A phenylalanine near the target's C-terminus stands out in this site: it sits in a short helix beside leucine and isoleucine side chains, forming a nonpolar patch with charged residues around it. The target is a metal-binding protein from Eubacteriales, possibly just one domain of it, and the binder is an 82-residue, four-helix minibinder.

Target sequence: MKINIHELNKKSEVTFKGEQRVSLKGINPVHDVLDCMAFVEGVATKSGNRYLVKGHVITTVLLLCDRCLEEYKHALQADLYKEYSSEEFLDDEDEDIVQVTGSEIDLEDAITEAIYLNVPMKGLHDDNCKGICKTCGQNLNKQSCNCEKNDIDPRLESLKNIFHPQSEE

Starting binder: NNSNMYFLLEIRDELWKLEQRLKKGEISAREVLRRYELLRRVLREDPEGRAIFNSLSPKEREELAFLIEIAIKRTKQWAKKQ

Predicted complex (target, then binder):
């Protein structure tokens, strides 16, 4: 999805609405890359050498449940907010501002980032999901087992002071 | 290897717990970011942390690095809205 800079310079405001295909890495370990279709709408505004894009993104992503590892579709909404500049040199305070070097603003990266930042940290297909037994691999939504539930991965034990420093005991 | 997958799920759960505490006002964004940066540094530079990171496949390493990166960005974004 692209915004014409010449039109934006003339009108100071350009609306956009459409679909953007997005390629996502690292959100589902079963798939190296997931493609999804995002519905995107919003407005770009010009102020001096700066362009502000505000909008809304709606998509559906295929996730693994963090408890039972079953794939499920997750409906996702994200705010789109990105600042662009036609200036060649940006200082350190402008680290979140993207330099524009052509005749168009391409929103693909901003849309992709908005989606990534709104993928849930803990994805569950059902809030009451019982998960998988870490010892035997049984899906506890389907059948119970008698395995002990207190197994802690030694690697997580080694990292515990980062997540739970003694100052918080 | 299922043990690596379970490890990464436990990491996701710990990241989620910190995010919940942040949203409830029980921990500052500065402290959450400090822990995330410490985690990243330990996995890269500490001998035990490097052993943990190297126990993962290349793809699982990318997943872990990405999870931490996203957690940092989400915390910074949340802090800006406050």
């Amino acid at each position: 999805m692209k915004i014409n800079i010449h039109e934006l310079n003339k009108k100071s405001e350009v609306t956009f609405k459409g679909e953007q295909r997005v390629s996502l890495k690292g959100i589902n370990p079963v798939h190296d890359v997931l493609d999804c279709m995002a519905f995107v709408e919003g407005v770009a505004t010009k102020s001096g050498n700066r362009y502000l894009v505000k909008g809304h993104v709606i998509t559906t992503v295929l996730l693994l449940c963090d408890r039972c590892l079953e794939e499920y579709k997750h409906a996702l909404q994200a705010d789109l907010y990105k600042e662009y500049s036609s200036e060649e040199f940006l200082d350190d305070e402008d680290e979140d501002i993207v330099q524009v070097t052509g005749s168009e603003i391409d929103l693909e990266d901003a849309i992709t980032e908005a989606i990534y930042l709104n993928v849930p940290m803990k994805g569950l297909h059902d809030d009451n999901c019982k998960g998988i037994c870490k010892t035997c691999g049984q899906n506890l939504n389907k059948q119970s087992c008698n395995c002990e539930k207190n197994d802690i991965d030694p690697r997580l034990e080694s990292l515990k002071n980062i997540f739970h420093p003694q100052s918080e005991e | 290897n299922n043990s690596n997958m379970y490890f990464l799920l436990e990491i996701r759960d710990e990241l989620w717990k910190l995010e919940q505490r942040l949203k409830k006002g029980e921990i500052s964004a500065r402290e959450v970011l400090r822990r995330y940066e410490l985690l990243r540094r330990v996995l890269r530079e500490d001998p035990e942390g490097r052993a943990i990171f190297n126990s993962l496949s290349p793809k699982e390493r990318e997943e872990l690095a990405f999870l931490i990166e996203i957690a940092i960005k989400r915390t910074k974004q949340w802090a800006k809205k406050q």

That phenylalanine is the target's F163. Every substitution below is in the binder, and each variant is built on and compared with the baseline, the best design so far. All structures and effects on binding come from computed models of the complex, and none is measured.

## Variant 1

What happens when I11F, E14D and L18F in helix 1 are combined with K80R in helix 4?

The modelled interface deteriorates sharply. All three helix 1 positions still touch the target's F163, and F11 also reaches its L156. However, the shorter D14 loses the hydrogen bond to the target's H164, and R80 gives up the salt bridge to its D96. The added rings may crowd the patch, but no substitution is isolated.

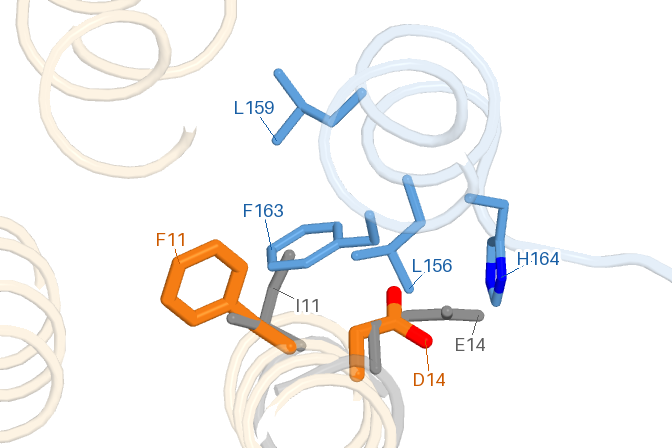
I11F and E14D near the target's L156, F163 and H164, with old side chains gray, new ones orange and target residues blue. Throughout, dashed lines are the polar contacts of just the one model drawn; the text goes by what most predictions agree on, which may be fewer bonds.

## Variant 2

How does L38E, which puts a charge in helix 2, fare?

The predicted effect is about neutral. Glutamate lies against the target's I162, as leucine did. Its methylene groups may supply enough nonpolar surface to do the same job. The baseline keeps L38.

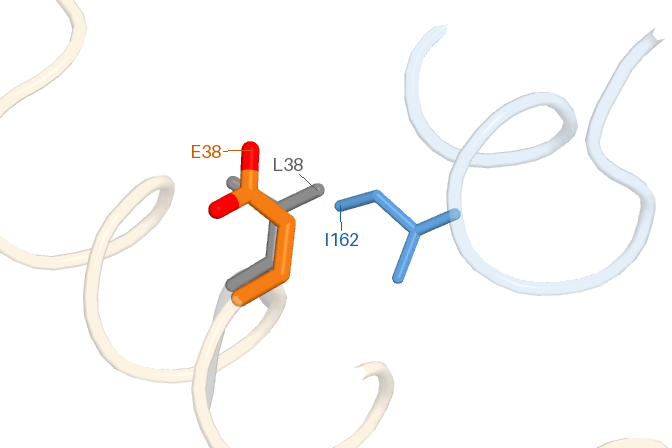
L38E beside the target's I162.

## Variant 3

What does E63I do in helix 4?

The modelled interaction gets weaker. Glutamate only grazed the target's loop residue P29, whereas isoleucine rests against it. The binder's K73 loses contact with the target's L117, but that also happens in the neutral variant 2, so the contacts leave this decline unexplained.

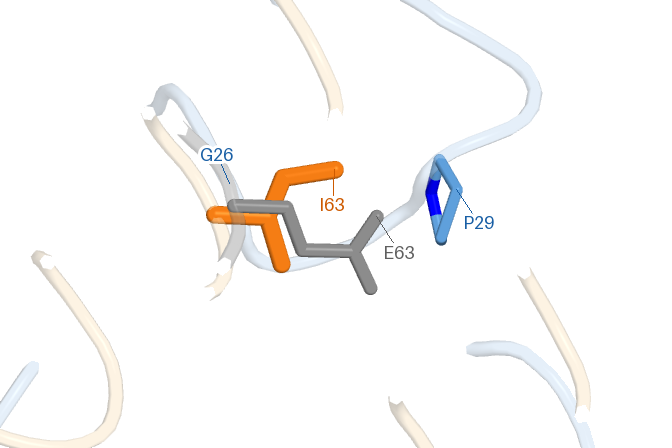
E63I near the target's G26 and P29.

## Variant 4

What follows from L9Y, E10Q, R35S and E48R, spread over the first three helices?

The predicted effect is strongly negative. The binder's R35 lay along the target's I162 and P165, hydrogen-bonded to the F163 backbone and paired with E168; serine manages only a bond to the I162 backbone. Q10 trades the salt bridge to the target's K134 for a backbone hydrogen bond at D153. Y9 loses the target's L69, and R48 loses its S158. Any of these could contribute.

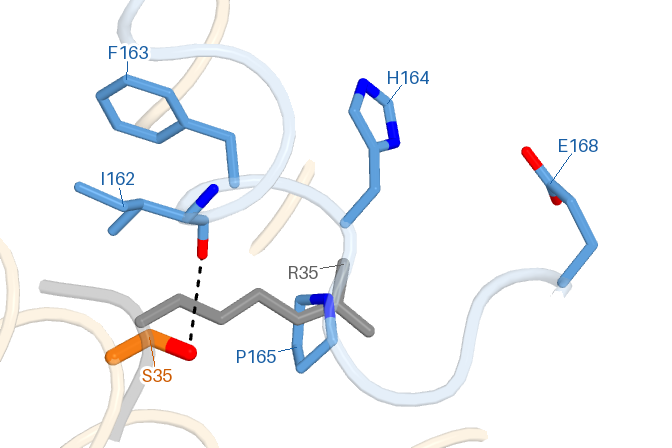
R35S with the target's I162, F163, P165 and E168.

## Variant 5

And what about L9Y alone?

It is inferior by the score, though less so than variant 4. Tyrosine keeps leucine's contacts with the target's D66 and L69 and adds L64, so lost contacts are not the explanation. A bulky, polar-tipped ring may simply fit this spot less comfortably.

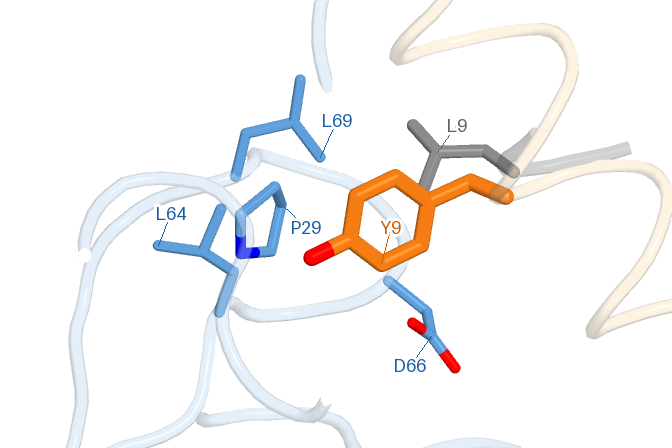
L9Y among the target's L64, D66 and L69.

## Variant 6

What comes of exchanging one positive side chain for another with R12K in helix 1?

The modelled interaction gets stronger. Arginine only skimmed the target's G26, D66 and M121, whereas lysine settles against D66 and forms a salt bridge with it. Since the charge is unchanged, the likely advantage is geometric: the compact amino group can be placed where the broad guanidinium group was not. R12K joins the baseline.

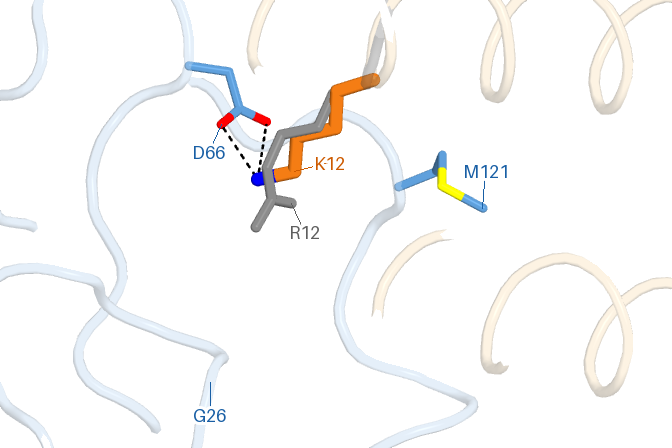
R12K near the target's G26, D66 and M121.

## Variant 7

How does the design respond to F66M in helix 4?

The substitution is predicted to be tolerated, with no clear gain. Methionine keeps phenylalanine's contact with the target's Y116 but loses the one with G26. A flexible nonpolar chain can apparently stand in for the ring. The baseline retains phenylalanine.

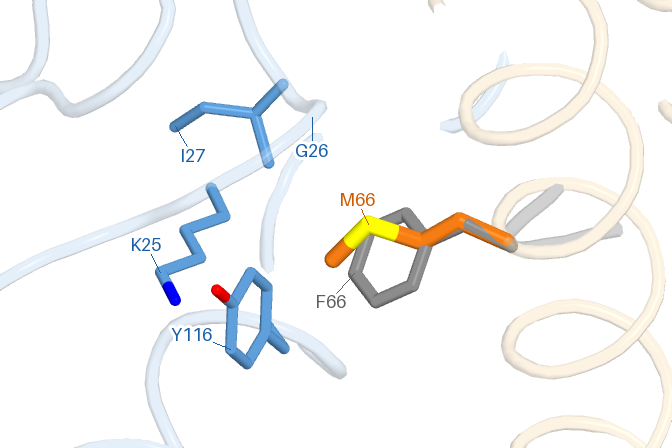
F66M near the target's G26 and Y116.

## Variant 8

What is the combined effect of K12Y, E14R and L18S in helix 1 and Q77Y in helix 4?

Together they are predicted to be very damaging. Y12 reaches the target's I27, N28 and M121 but abandons the salt bridge to D66. R14 stays on the target's F163 without bonding to H164. S18 remains marginal, like the leucine before it, while Y77 gains contact with the target's L117. The new aromatic contacts plausibly fail to repay the lost polar ones.

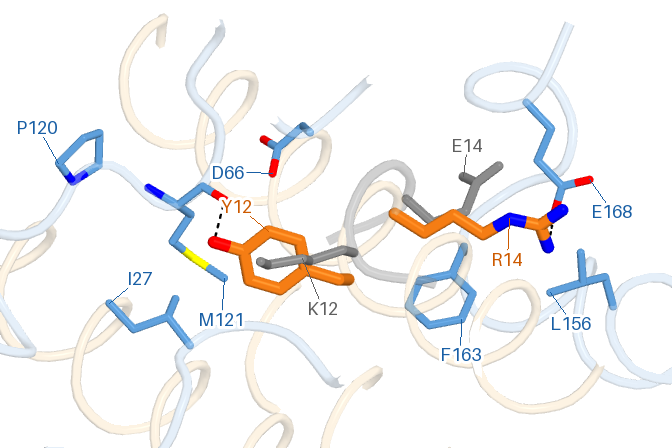
K12Y and E14R near the target's I27, D66, M121 and F163.

## Variant 9

What does an aromatic ring do at position 63, with E63F?

The modelled interaction is essentially unchanged. Phenylalanine lies against the target's I27 and P29, where glutamate made little contact, while the binder's E48 loses its hydrogen bond to the target's S158. Neither this ring nor the earlier isoleucine helps, suggesting that covering P29 from here offers little. E63 stays.

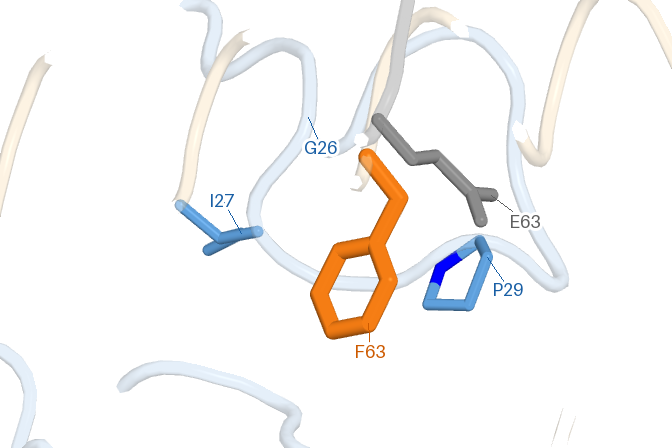
E63F beside the target's I27 and P29.

## Variant 10

How do F7H, L9F, L39Q and E48A perform together?

This variant is far inferior by the score. The binder's F7 nestled among the target's D153, R155, L156 and L159; histidine offers only a hydrogen bond to D153. Q39 keeps the target's F163 but loses L159 and I162. F9 moves off the target's L69 toward R67 and K122, and A48 cannot bond to its S158. Putting polar groups at 7 and 39, against a largely nonpolar helix face, is a plausible cause, though neither is tested alone.

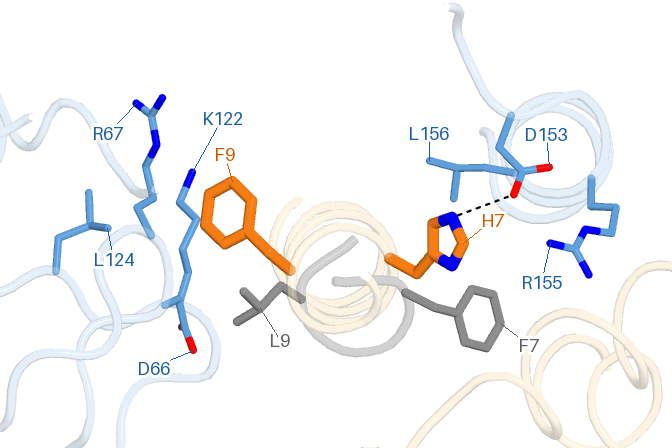
F7H and L9F near the target's D66, R67, K122, D153, R155 and L156.

## Variant 11

What results from N4M, Y6K and E14T in helix 1, plus V42I in helix 2?

The predicted effect is heavily negative, and the model cannot place the binder reliably. In the baseline, N4 and E14 hydrogen-bond to the target's R155 and H164, Y6 rests on its I132 and K134, and V42 touches its I162. Methionine cannot replace asparagine's bond, and K6 might repel the target's K134, but without a trustworthy structure these remain guesses.

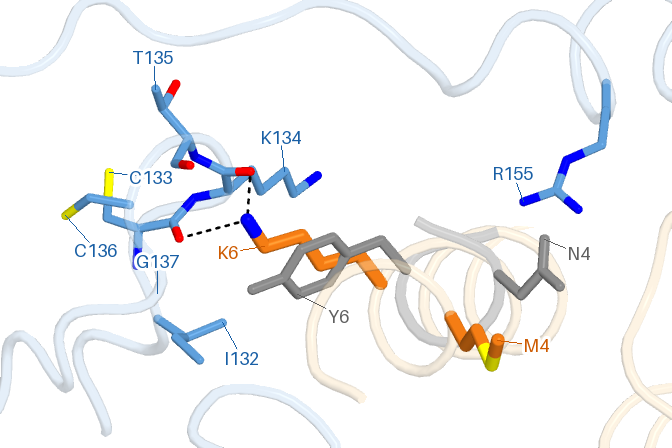
Y6K and N4M with the target's I132, K134 and R155.

## Variant 12

Where do Y6F, E10D and L15F in helix 1, with T75V in helix 4, take the design?

The modelled interface improves. L15 only brushed the target's M121 and F163 in the baseline, whereas F15 lies against both, and the binder's K12 now meets M121 too. D10 preserves the salt bridge to the target's K134 and the contact with L156. F6 keeps K134 but loses I132, and position 75 has no lasting target contact either way. Filling the space between methionine and phenylalanine is an attractive explanation, but the credit belongs to the group. All four enter the baseline.

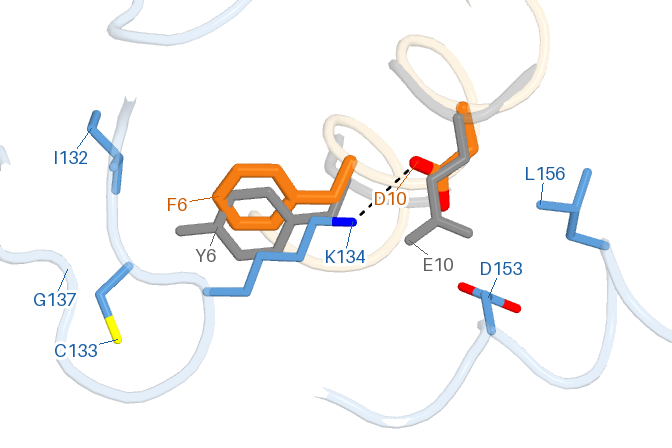
Y6F and E10D near the target's I132, K134, D153 and L156.

## Variant 13

What does K80Y do at the end of helix 4?

It comes out about level by the score. The salt bridge to the target's D96 disappears, and tyrosine merely grazes the target's Y81. That bridge seems to contribute little, although a restored hydrogen bond between the binder's E48 and the target's S158 could mask a cost. K80 remains.

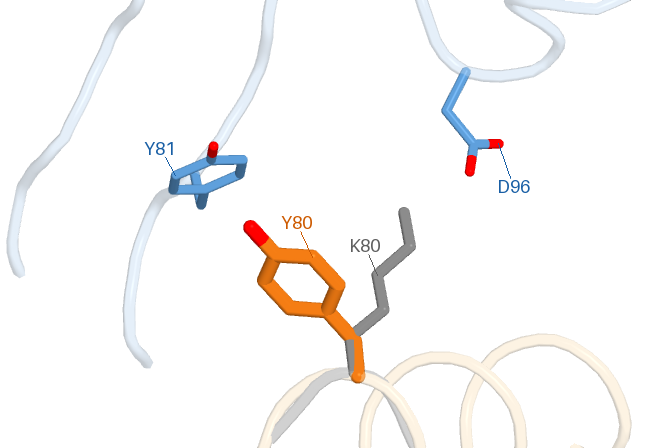
K80Y near the target's Y81 and D96.

## Variant 14

How does the set E14D, R35A, L39I and I52K, across the first three helices, compare?

The predicted effect is negative. Alanine loses R35's bonds to the target's F163 backbone and E168, and hardly reaches I162. I39 keeps all of leucine's partners. D14 exchanges the target's H164 for a salt bridge to R155, while K52 leaves R155 and L159 for L156. The binder's S3 and N4 also release the target's R155, suggesting a wider rearrangement that cannot be assigned to one substitution.

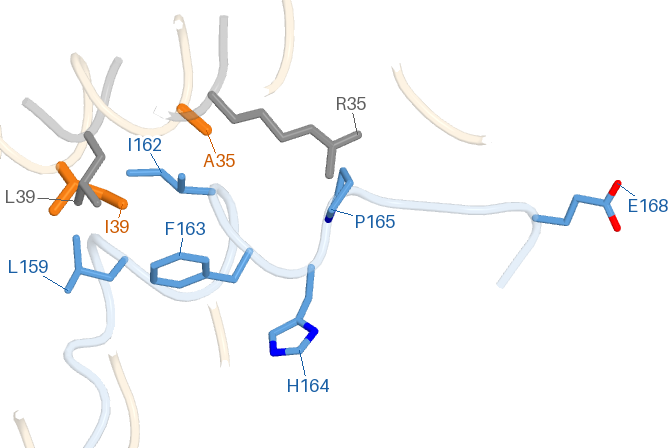
L39I and R35A with the target's L159, I162, F163 and E168.

## Variant 15

What happens with E19Y and R21G in helix 1, L38F in helix 2 and I70L in helix 4?

The modelled interaction gets much weaker. Y19, F38 and L70 keep their predecessors' target partners: M121, I162, and Y116 with L117, respectively. Glycine removes R21's salt bridge to the target's E168, and the binder's R35 loses its own. The binder's K12 and F15 also leave the target's M121. Glycine may loosen helix 1, or Y19 may displace its neighbours; the combination cannot tell these apart.

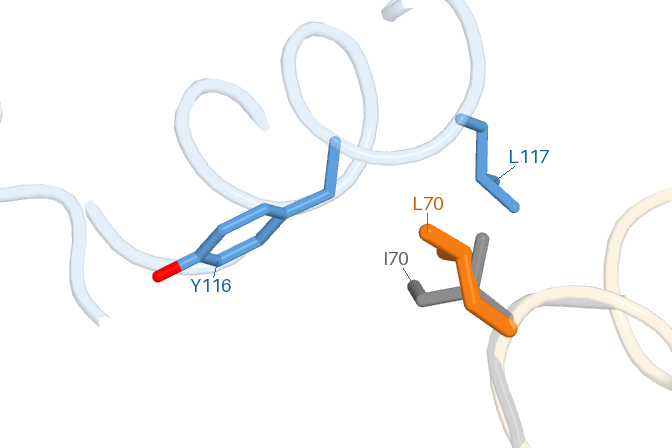
I70L beside the target's Y116 and L117.

## What the predictions favor

The best design is variant 12, carrying Y6F, E10D, R12K, L15F and T75V. Its modelled interface is confidently predicted and far superior to the starting one.

Final binder: NNSNMFFLLDIKDEFWKLEQRLKKGEISAREVLRRYELLRRVLREDPEGRAIFNSLSPKEREELAFLIEIAIKRVKQWAKKQ

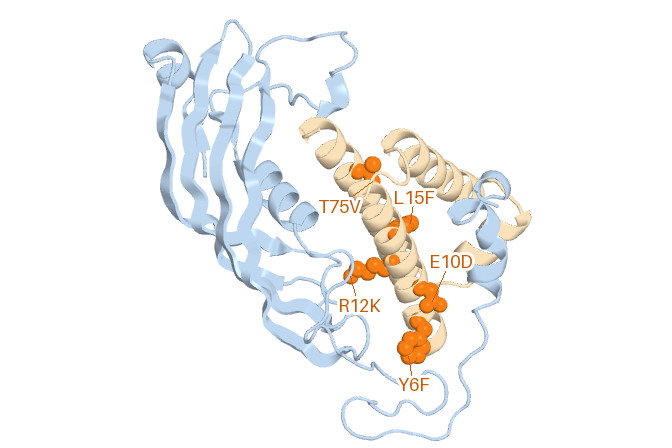
The final complex, with the target pale blue, the binder pale orange and the side chains that differ from the start as orange spheres.

The predictions favor a nonpolar core against the target's L156, L159, I162 and F163, supplied by the binder's F7, I11, L39, V42 and I52, with F15 spanning F163 and M121. In helix 4, nonpolar side chains at 66 and 70 cover the target's Y116 and L117.

Around this core, they favor charges with the right reach. The clearest case is lysine at binder position 12, facing the target's D66. The best design also has an acid at 10 for the target's K134, glutamate at 14 for H164, and arginines at 21 and 35 for E168, though the evidence for these comes from combined substitutions.

Binder positions 38, 66 and 80 are predicted to tolerate the single replacements tried. The models disfavor tyrosine at 9 and isoleucine at 63, even though both add contact. They also disfavor combinations that make the core polar or strip away the bonds to the target's H164 and E168.